# Mutating a nanobody against a SnoaL-like domain-containing protein

The starting design is a nanobody that sits across the strands and neighbouring loops of a SnoaL-like domain-containing protein from Actinoplanes. All structures here are predicted, and every binding outcome is computed from them rather than measured.

Target: MAEPSGPWRLDDFESKLHEWGPTVPLPGEVYADIKRWITTRTDRPRGNAVLVDGEENVWQAPVTYLPDLDSGLQRVVCAYRIIEAEHRIVCELFAVLPTSIGAEAGP

Starting nanobody: QVQLQESGGGSVQAGGSLRLSCVASGSISSINFMDWYRQAPGKQRELVAGITKDGETDYGDFVKGRFTISRDNAKNTVYLQMDSLKPEDTAVYYCAALEKVYPRFDGLYWGHGTQVTVSS

Co-folded model of the target and the binder:
């Protein structure tokens, strides 16, 4: 099936960001950086992203860094599903990656 | 299943230079970034530099233009060129890459680390 022209529809990115951001918590400038990153998915849904093995068309990508006074910078990442038939991308999660071995990803 | 191997560490006098390498092997299609961290004794690991699959770079504030991260896609290798080294750069330097965060976080892959020692 031919891919429809025009930008990809983005679902749940803003809602997931607003749900997750306060639990970190995110500074305002980091919210702005993430919102800018979200808009890049409309044109390049696979840009700077890799396919998550074992999942149905789920991709993950680095988003930005979160400043941390103790450990410096922590990676912010996003996972999202591409629904080709609907020309739509659905956000699954945002996470902050730890800087220590064996630690779990943060809220 | 990603393996990361650092090399290029060693001892150098202040003002000197070193070039670190991180070679990735295994299921490398899952790598959308590779980062360098360092850890001095008694301190937490801190980000030195990161580079994404598309070549976007970032640096820790302490770098102040002295280090440059780059990649060679043909060799699956990321480099850290370290110039104007200072004694406070003495640390073990680690390469890291993400496996996955969905449906759950499986952790970062880490290399073994390579020692950098800068004497005054």
């Amino acid at each position: 099936m031919a891919e429809p022209s025009g930008p990809w529809r983005l679902d749940d990115f803003e809602s997931k960001l607003h749900e997750w951001g306060p639990t970190v918590p995110l500074p305002g400038e980091v919210y702005a950086d993430i919102k800018r990153w979200i808009t890049t998915r409309t044109d390049r849904p696979r840009g700077n992203a890799v396919l998550v093995d074992g999942e149905e068309n789920v991709w993950q990508a680095p988003v930005t860094y979160l400043p941390d006074l103790d450990s410096g910078l922590q990676r912010v990442v996003c996972a999202y599903r591409i629904i080709e038939a609907e020309h739509r991308i659905v956000c699954e999660l945002f996470a902050v990656l730890p800087t220590s071995i064996g630690a779990e990803a943060g809220p | 299943q990603v393996q990361l191997q650092e090399s290029g560490g060693g001892s150098v006098q202040a003002g000197g230079s070193l070039r670190l390498s991180c070679v990735a092997s295994g299921s490398i299609s899952s790598i959308n970034f590779m980062d360098w961290y360092r850890q001095a004794p008694g301190k937490q690991r801190e980000l030195v530099a990161g580079i994404t699959k598309d070549g976007e770079t970032d640096y820790g504030d302490f770098v102040k233009g002295r280090f440059t991260i780059s990649r060679d896609n043909a060799k699956n290798t990321v480099y850290l060129q370290m110039d104007s080294l200072k004694p406070e750069d003495t640390a073990v330097y680690y390469c890291a890459a993400l496996e996955k965060v969905y449906p759950r976080f499986d952790g970062l892959y880490w290399g073994h680390g390579t020692q950098v020692t800068v004497s005054s």

Numbering is sequential along each chain and follows no antibody scheme. The binder's CDR1 lies against target Pro62 and Arg75, CDR2 meets the loop around target Asn48, and CDR3 covers the strands bearing target Gln60, Leu93 and Leu97. Each step mutates the binder, starting from the best design so far, the current lead.

## Ile31 to Leu and Lys100 to Trp

Binder Ile31 grazes target Val50, while Lys100 in CDR3 rests against target Val52. Are Leu31 and Trp100 expected to weaken binding?

Yes, weaker binding is predicted, and the starting design remains the current lead. In a different pose, Leu31 has no lasting contact, while Trp100 makes a backbone hydrogen bond to target Gln60 and lies against a patch including Val77, Leu93 and Leu97. The bulky ring may gain that patch at the expense of the original fit.

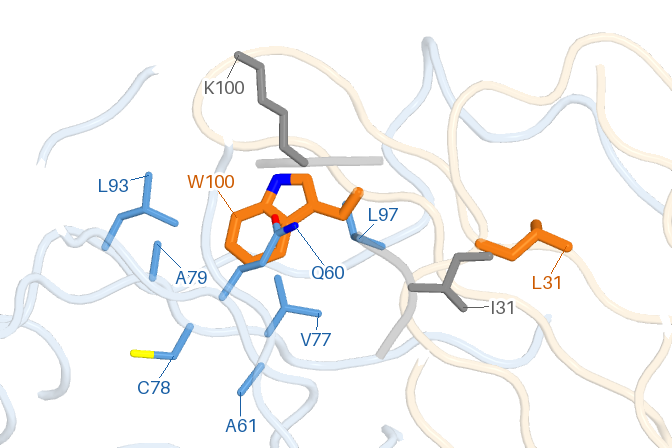
Lys100 to Trp and Ile31 to Leu, with old side chains gray, new ones orange, and target residues, including Gln60, Val77 and Leu93, blue. These views use one predicted model apiece and draw its polar contacts as dashes; the text follows the consensus of the predictions, so the two can differ.

## Lys53 to Ser and Lys100 to Met

In CDR2, Lys53 hydrogen-bonds to the backbone of target Ala49, and binder Lys100 meets target Val52. Do Ser53 and Met100 make the binder stick better?

No, predicted binding is far worse, and both are dropped. No reliable pose emerges, so contacts cannot explain the loss.

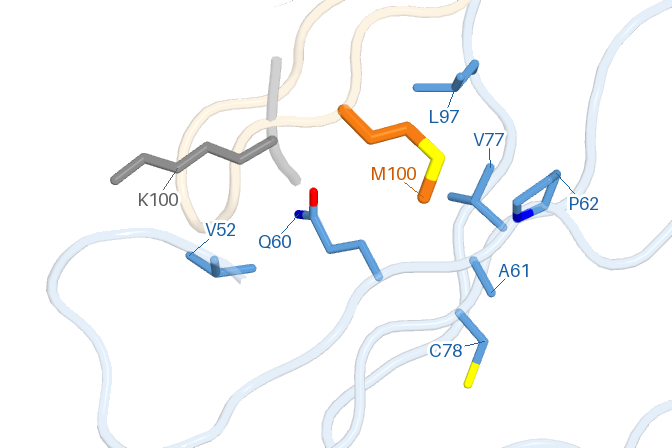
Lys100 to Met, with target Val52, Gln60 and Val77.

## Phe33 to Gln and Lys100 to Leu

Phe33 in CDR1 nestles against target Pro62, Arg75 and Leu97, and binder Lys100 touches target Val52. Will the target be held less tightly with Gln33 and Leu100?

Yes, much less tightly in the prediction, so the current lead stands. The binder's placement is uncertain. Losing the aromatic ring may remove useful packing, although every pair with a hydrophobic replacement for Lys100 also fares worse.

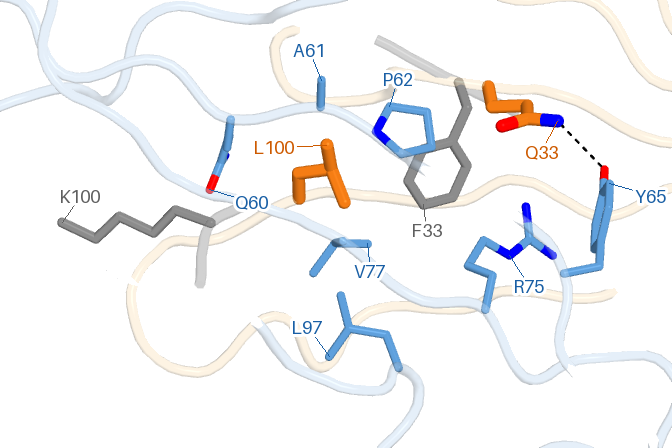
Lys100 to Leu and Phe33 to Gln, with target Pro62, Arg75 and Leu97.

## Asp54 to Glu and Tyr102 to Phe

Asp54 in CDR2 forms a salt bridge with target Arg44 and hydrogen-bonds with Asn48. Tyr102 in CDR3 sits among target Glu55, Val58, Ala79, Glu92 and Leu93, hydrogen-bonding to Arg81. Is weaker binding predicted with Glu54 and Phe102?

No, better binding is predicted, and this variant becomes the current lead. Glu54 keeps the aspartate's interactions and also reaches target Gly47. Phe102 retains the ring's packing but gives up the bond to target Arg81. The longer acid may fit the loop better, or the partly hydrophobic patch may prefer a less polar ring; the pair cannot separate these.

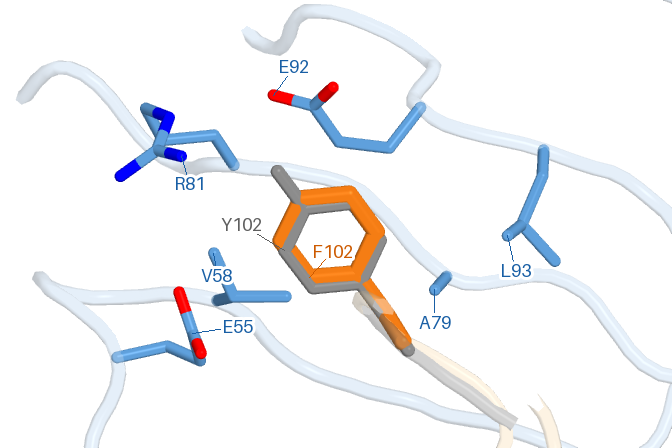
Tyr102 to Phe, with target Val58, Ala79, Arg81 and Leu93.

## Val101 to Met and Phe105 to Asp

In CDR3, Val101 touches target Val77 and Leu93 and makes a backbone hydrogen bond to Gln60. Binder Phe105 leans on target Leu97. Do Met101 and Asp105 improve binding?

No, modelled binding falls sharply, and neither is kept. Met101 holds the old contacts and adds target Cys78 and Ala79, but Asp105 only skims target Leu97. The pose shifts and other contacts disappear, including that of binder Glu54 with target Gly47. A carboxylate probably suits leucine poorly, and the longer methionine may displace the loop.

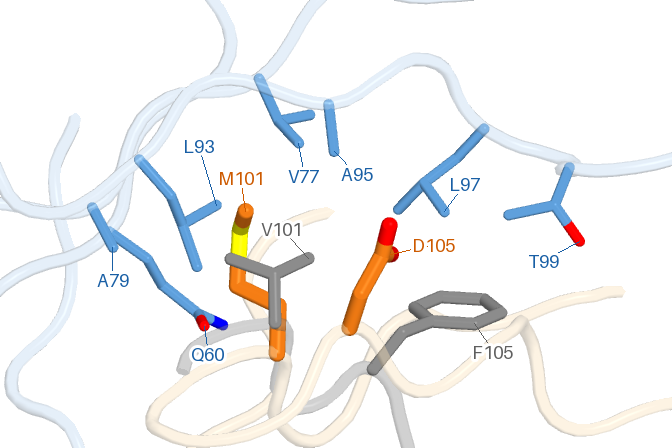
Val101 to Met and Phe105 to Asp, with target Gln60, Val77 and Leu97.

## Tyr59 to Lys and Leu108 to Ile

Tyr59 in CDR2 brushes target Leu73, and Leu108 in CDR3 rests on target Pro98. Will Lys59 and Ile108 loosen binding?

Yes, greatly, according to the prediction, and the pair is discarded. Lys59 finds no stable partner, while Ile108 still meets target Pro98. Elsewhere some contacts form, but binder Asn32 loses target Ala49 and Pro62, and binder Leu98 loses target Gln60. These mixed changes do not readily explain so large a drop.

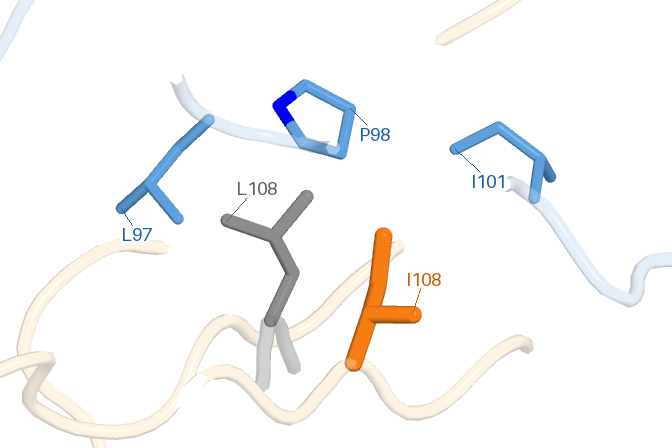
Leu108 to Ile, with target Leu97, Pro98 and Ile101.

## Glu54 to His and Phe105 to Asn

Binder Glu54 engages target Arg44, Gly47 and Asn48, while binder Phe105 covers target Leu97. Would one expect the His54 and Asn105 variant to bind less well?

Yes, far weaker binding is expected, leaving the current lead unchanged. There is no dependable pose, but losing both a negative charge beside arginine and a hydrophobic ring beside leucine is a plausible cause.

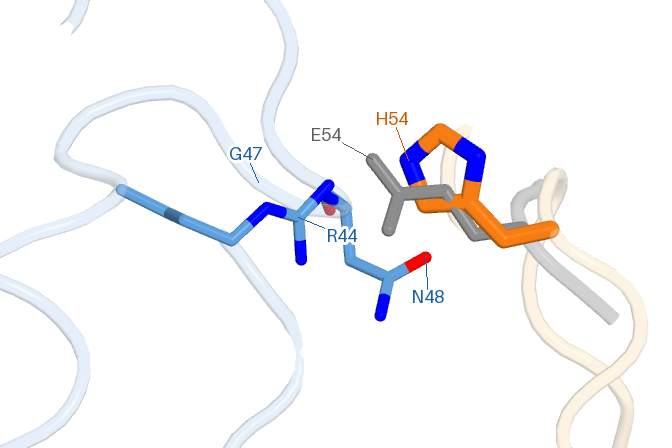
Glu54 to His, overlaid on the earlier pose, with target Arg44, Gly47 and Asn48.

## Tyr59 to Ser and Phe105 to Tyr

Binder Tyr59 has only glancing contact with target Leu73, and binder Phe105 lies on target Leu97. Do Ser59 and Tyr105 help the binder stick?

Yes, predicted binding improves, and both join Glu54 and Phe102 in the current lead. Each keeps its predecessor's contact, and the gains appear elsewhere: binder Leu47 meets target Gln74, binder Lys100 hydrogen-bonds to the backbone of target Asp53, and binder Val101 touches target Gln60. The interface may settle more snugly, though neither mutation can be credited alone.

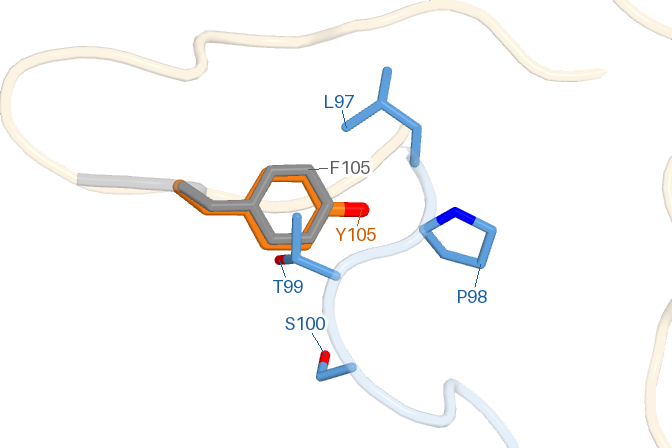
Phe105 to Tyr, with target Leu97, Pro98, Thr99 and Ser100.

## Thr52 to Gln and Leu108 to Ile

Thr52 in CDR2 fits against target Asn48 and Pro62, hydrogen-bonding to the former. Binder Leu108 contacts target Pro98. Will the target be bound less tightly with Gln52 and Ile108?

Yes, computed binding is much weaker, and neither carries forward. Gln52 still bonds to target Asn48, but the pose moves and Ile108 merely grazes target Glu104. Binder Glu56 gains a salt bridge to target Arg44, while binder Asn32 loses target Val50, Gln60 and Pro62. The longer glutamine may lever CDR1 away.

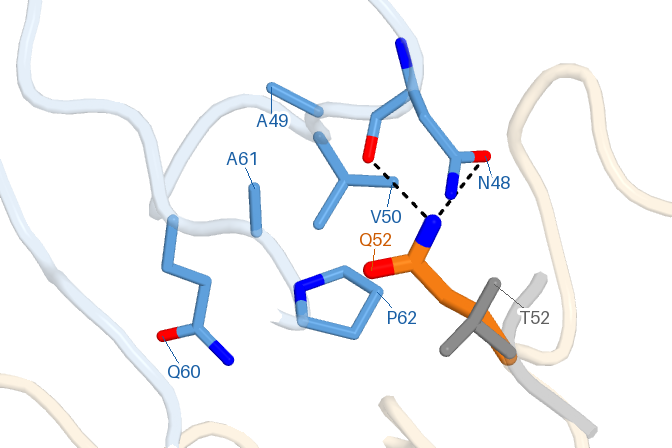
Thr52 to Gln, with the old binder overlaid on the new pose beside target Asn48 and Pro62.

## Thr52 to Leu and Leu98 to Trp

Binder Thr52 bonds to target Asn48 and touches Pro62, while Leu98 in CDR3 meets target Gln60 and Leu97. Is poorer binding expected from Leu52 and Trp98?

Yes, far poorer binding is expected, and the current lead stays. In a shifted pose, Leu52 touches target Asn48, Ala49 and Val50 without the hydrogen bond, and Trp98 retains only target Leu97. Binder Asn32 again loses target Gln60 and Pro62, suggesting that extra bulk at these positions unseats CDR1.

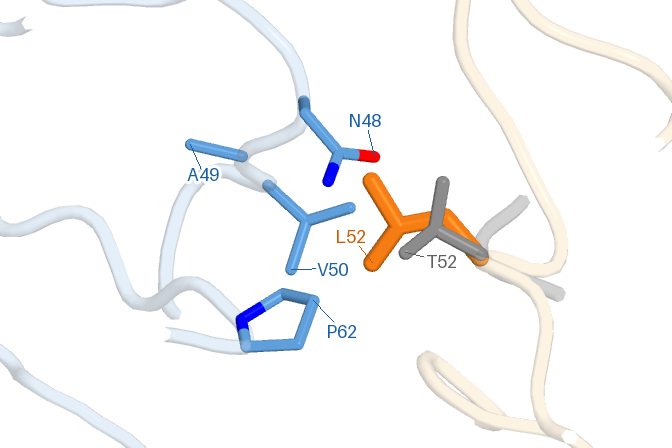
Thr52 to Leu, with the old binder overlaid on the new pose beside target Asn48, Ala49 and Val50.

## Ser59 to Met and Phe102 to Asn

Binder Ser59 skims target Leu73, and binder Phe102 fills the patch around target Val58, Ala79 and Leu93. Do Met59 and Asn102 strengthen binding?

No, binding is predicted to be much worse, and both are dropped. Neither keeps a steady contact, and the neighbouring binder residues Lys100 and Pro103 lose target Asp53 and Glu55, respectively. A small polar amide probably cannot anchor CDR3 as the ring does.

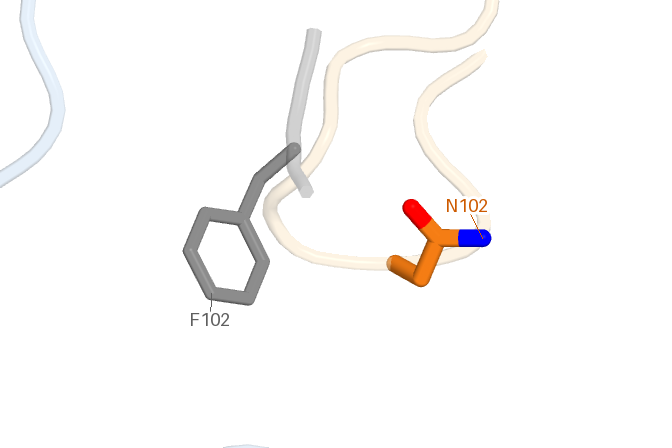
Phe102 to Asn, with the old binder overlaid on the new pose.

## Thr52 to Pro and Phe102 to Ile

Binder Thr52 hydrogen-bonds to target Asn48, and binder Phe102 lies against the patch containing target Val58 and Leu93. Will Pro52 and Ile102 loosen the hold?

Yes, the modelled hold is far looser, so neither is retained. No clear pose is found. Proline removes a hydroxyl and may distort CDR2, while branched isoleucine may fit poorly where a flat ring sits.

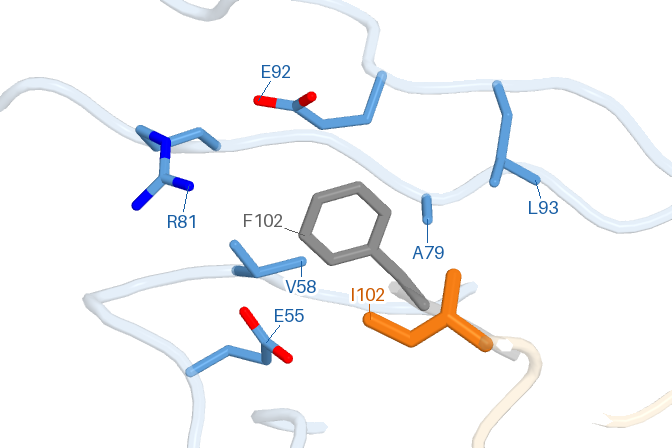
Phe102 to Ile, with target Glu55, Val58, Ala79 and Leu93.

## Gly50 to Tyr and Ser59 to Thr

In CDR2, Gly50 lightly contacts target Tyr65 and Arg75, and binder Ser59 brushes target Leu73. Would one expect Tyr50 and Thr59 to reduce binding?

Yes, a large reduction is expected, and the pair is set aside. The variant cannot be placed reliably. Crowding by a ring where glycine has no side chain is one possible cause.

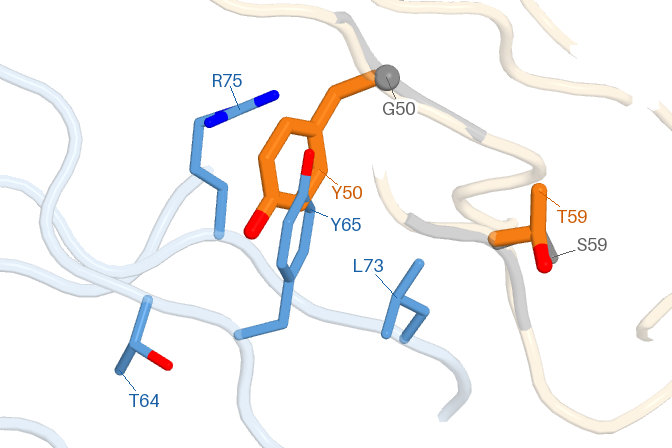
Gly50 to Tyr and Ser59 to Thr, overlaid on the earlier pose, with target Tyr65, Leu73 and Arg75.

## Ser30 to Lys and Pro103 to Ile

Ser30 in CDR1 just reaches target Val50, and Pro103 in CDR3 rests against target Glu55. Do Lys30 and Ile103 give a better grip?

No, the predicted grip is much worse, and the current lead remains. The pose is unresolved, but proline may be needed to shape the loop that presents binder Phe102.

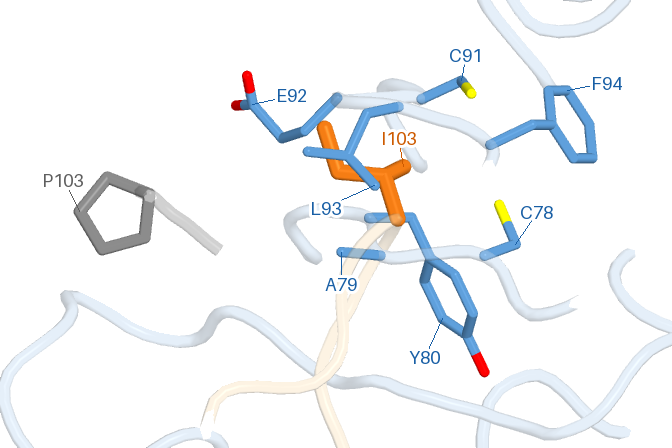
Pro103 to Ile, overlaid on the earlier pose, with target Ala79, Glu92 and Leu93.

## Asp35 to Asn and Phe102 to Leu

Asp35 in CDR1 forms a salt bridge with target Arg75, and binder Phe102 occupies the patch around target Ala79. Will binding be less tight with Asn35 and Leu102?

Yes, it is computed to be far less tight, and both are rejected. No trustworthy pose results. Neutralizing the acid removes the charge pairing, and leucine, like isoleucine, may be an inadequate substitute for the ring.

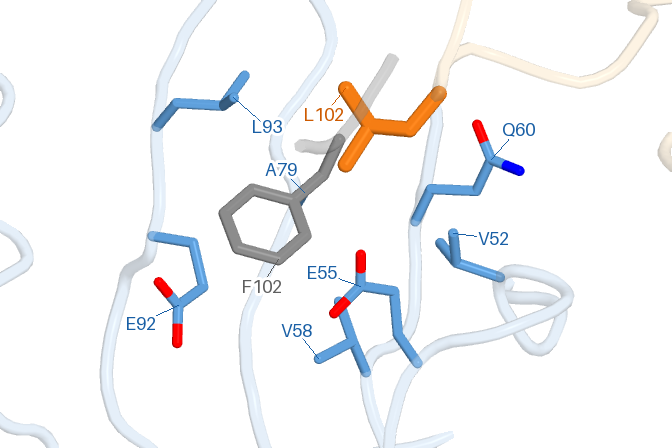
Phe102 to Leu, with target Val58, Ala79, Glu92 and Leu93.

## Ile51 to Trp and Glu54 to Leu

Ile51 in CDR2 grazes target Tyr65 and Arg75, while binder Glu54 pairs with target Arg44 and bonds with Asn48. Is the Trp51 and Leu54 variant expected to bind less well?

Yes, much weaker binding is predicted, and neither is kept. Without a credible pose the cause is uncertain. Leucine, like histidine, lacks the negative charge, and tryptophan may disturb the nanobody's own packing.

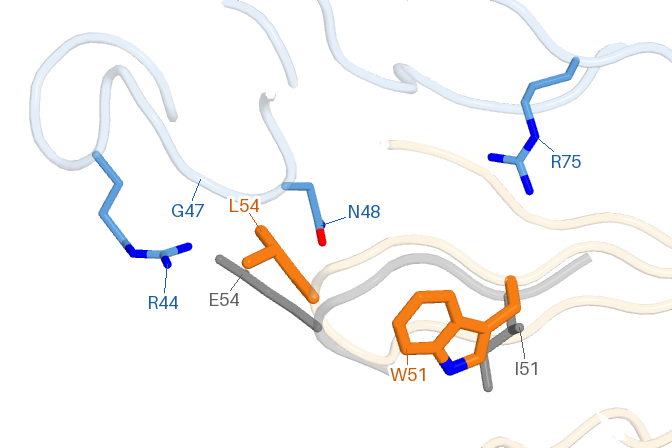
Glu54 to Leu and Ile51 to Trp, overlaid on the earlier pose, with target Arg44, Asn48 and Arg75.

## Ser30 to Asn and Leu108 to Arg

Binder Ser30 hardly contacts target Val50, while binder Leu108 sits on target Pro98. Do Asn30 and Arg108 make the binder stick better?

No, predicted binding is far worse, and the current lead holds. The binder's position is again unclear, though a charged arginine may be ill suited to the proline's nonpolar ring.

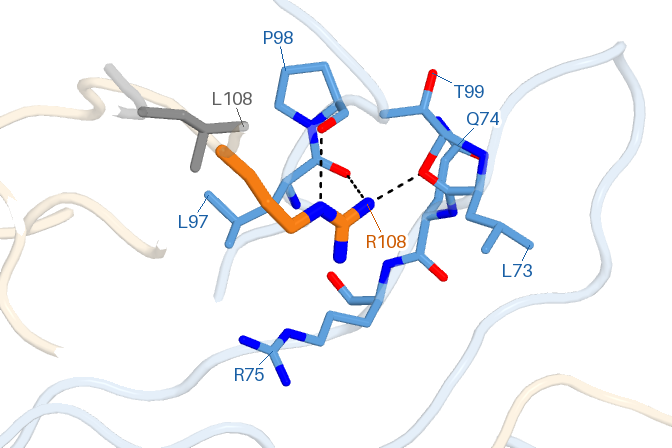
Leu108 to Arg, with target Arg75, Leu97 and Pro98.

## What the target wants from a binder

The best design carries Asp54 to Glu, Tyr59 to Ser, Tyr102 to Phe and Phe105 to Tyr. It is predicted to bind far better than the start, with a confidently modelled interface.

Final nanobody: QVQLQESGGGSVQAGGSLRLSCVASGSISSINFMDWYRQAPGKQRELVAGITKEGETDSGDFVKGRFTISRDNAKNTVYLQMDSLKPEDTAVYYCAALEKVFPRYDGLYWGHGTQVTVSS

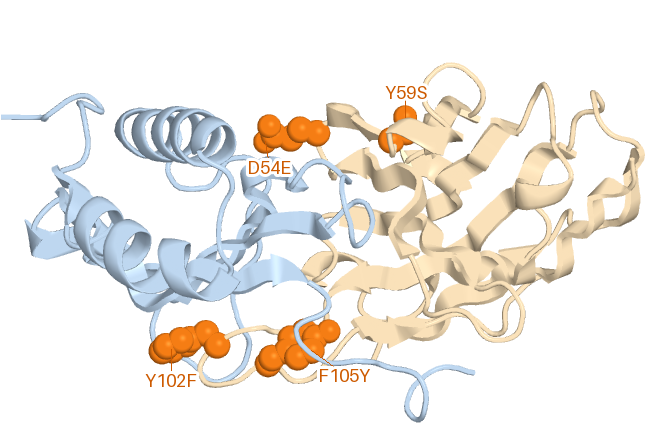
The final complex, with the target pale blue, the binder pale orange, and side chains that differ from the start as orange spheres.

Because mutations come in pairs, preferences at single positions are inferences. On the target's strands, the predictions favor aromatic rings from CDR3: Phe102 against target Val58, Ala79 and Leu93, and Tyr105 against target Leu97. They also favor keeping binder Lys100, Val101 and Pro103 around the first ring, with Leu108 on target Pro98.

At the target's Arg44 to Asn48 loop, they favor an acid at binder position 54 and a compact, hydrogen-bonding threonine at 52. In the binder's CDR1, Asn32 and Phe33 cover target Pro62, and Asp35 supplies the partner for target Arg75.

The predictions disfavor removing those acids, replacing the rings with polar or aliphatic side chains, making binder position 100 hydrophobic, or adding bulk at binder positions 50 to 52. Overall, they favor mutations that preserve the pose and the chemistry of its main contacts.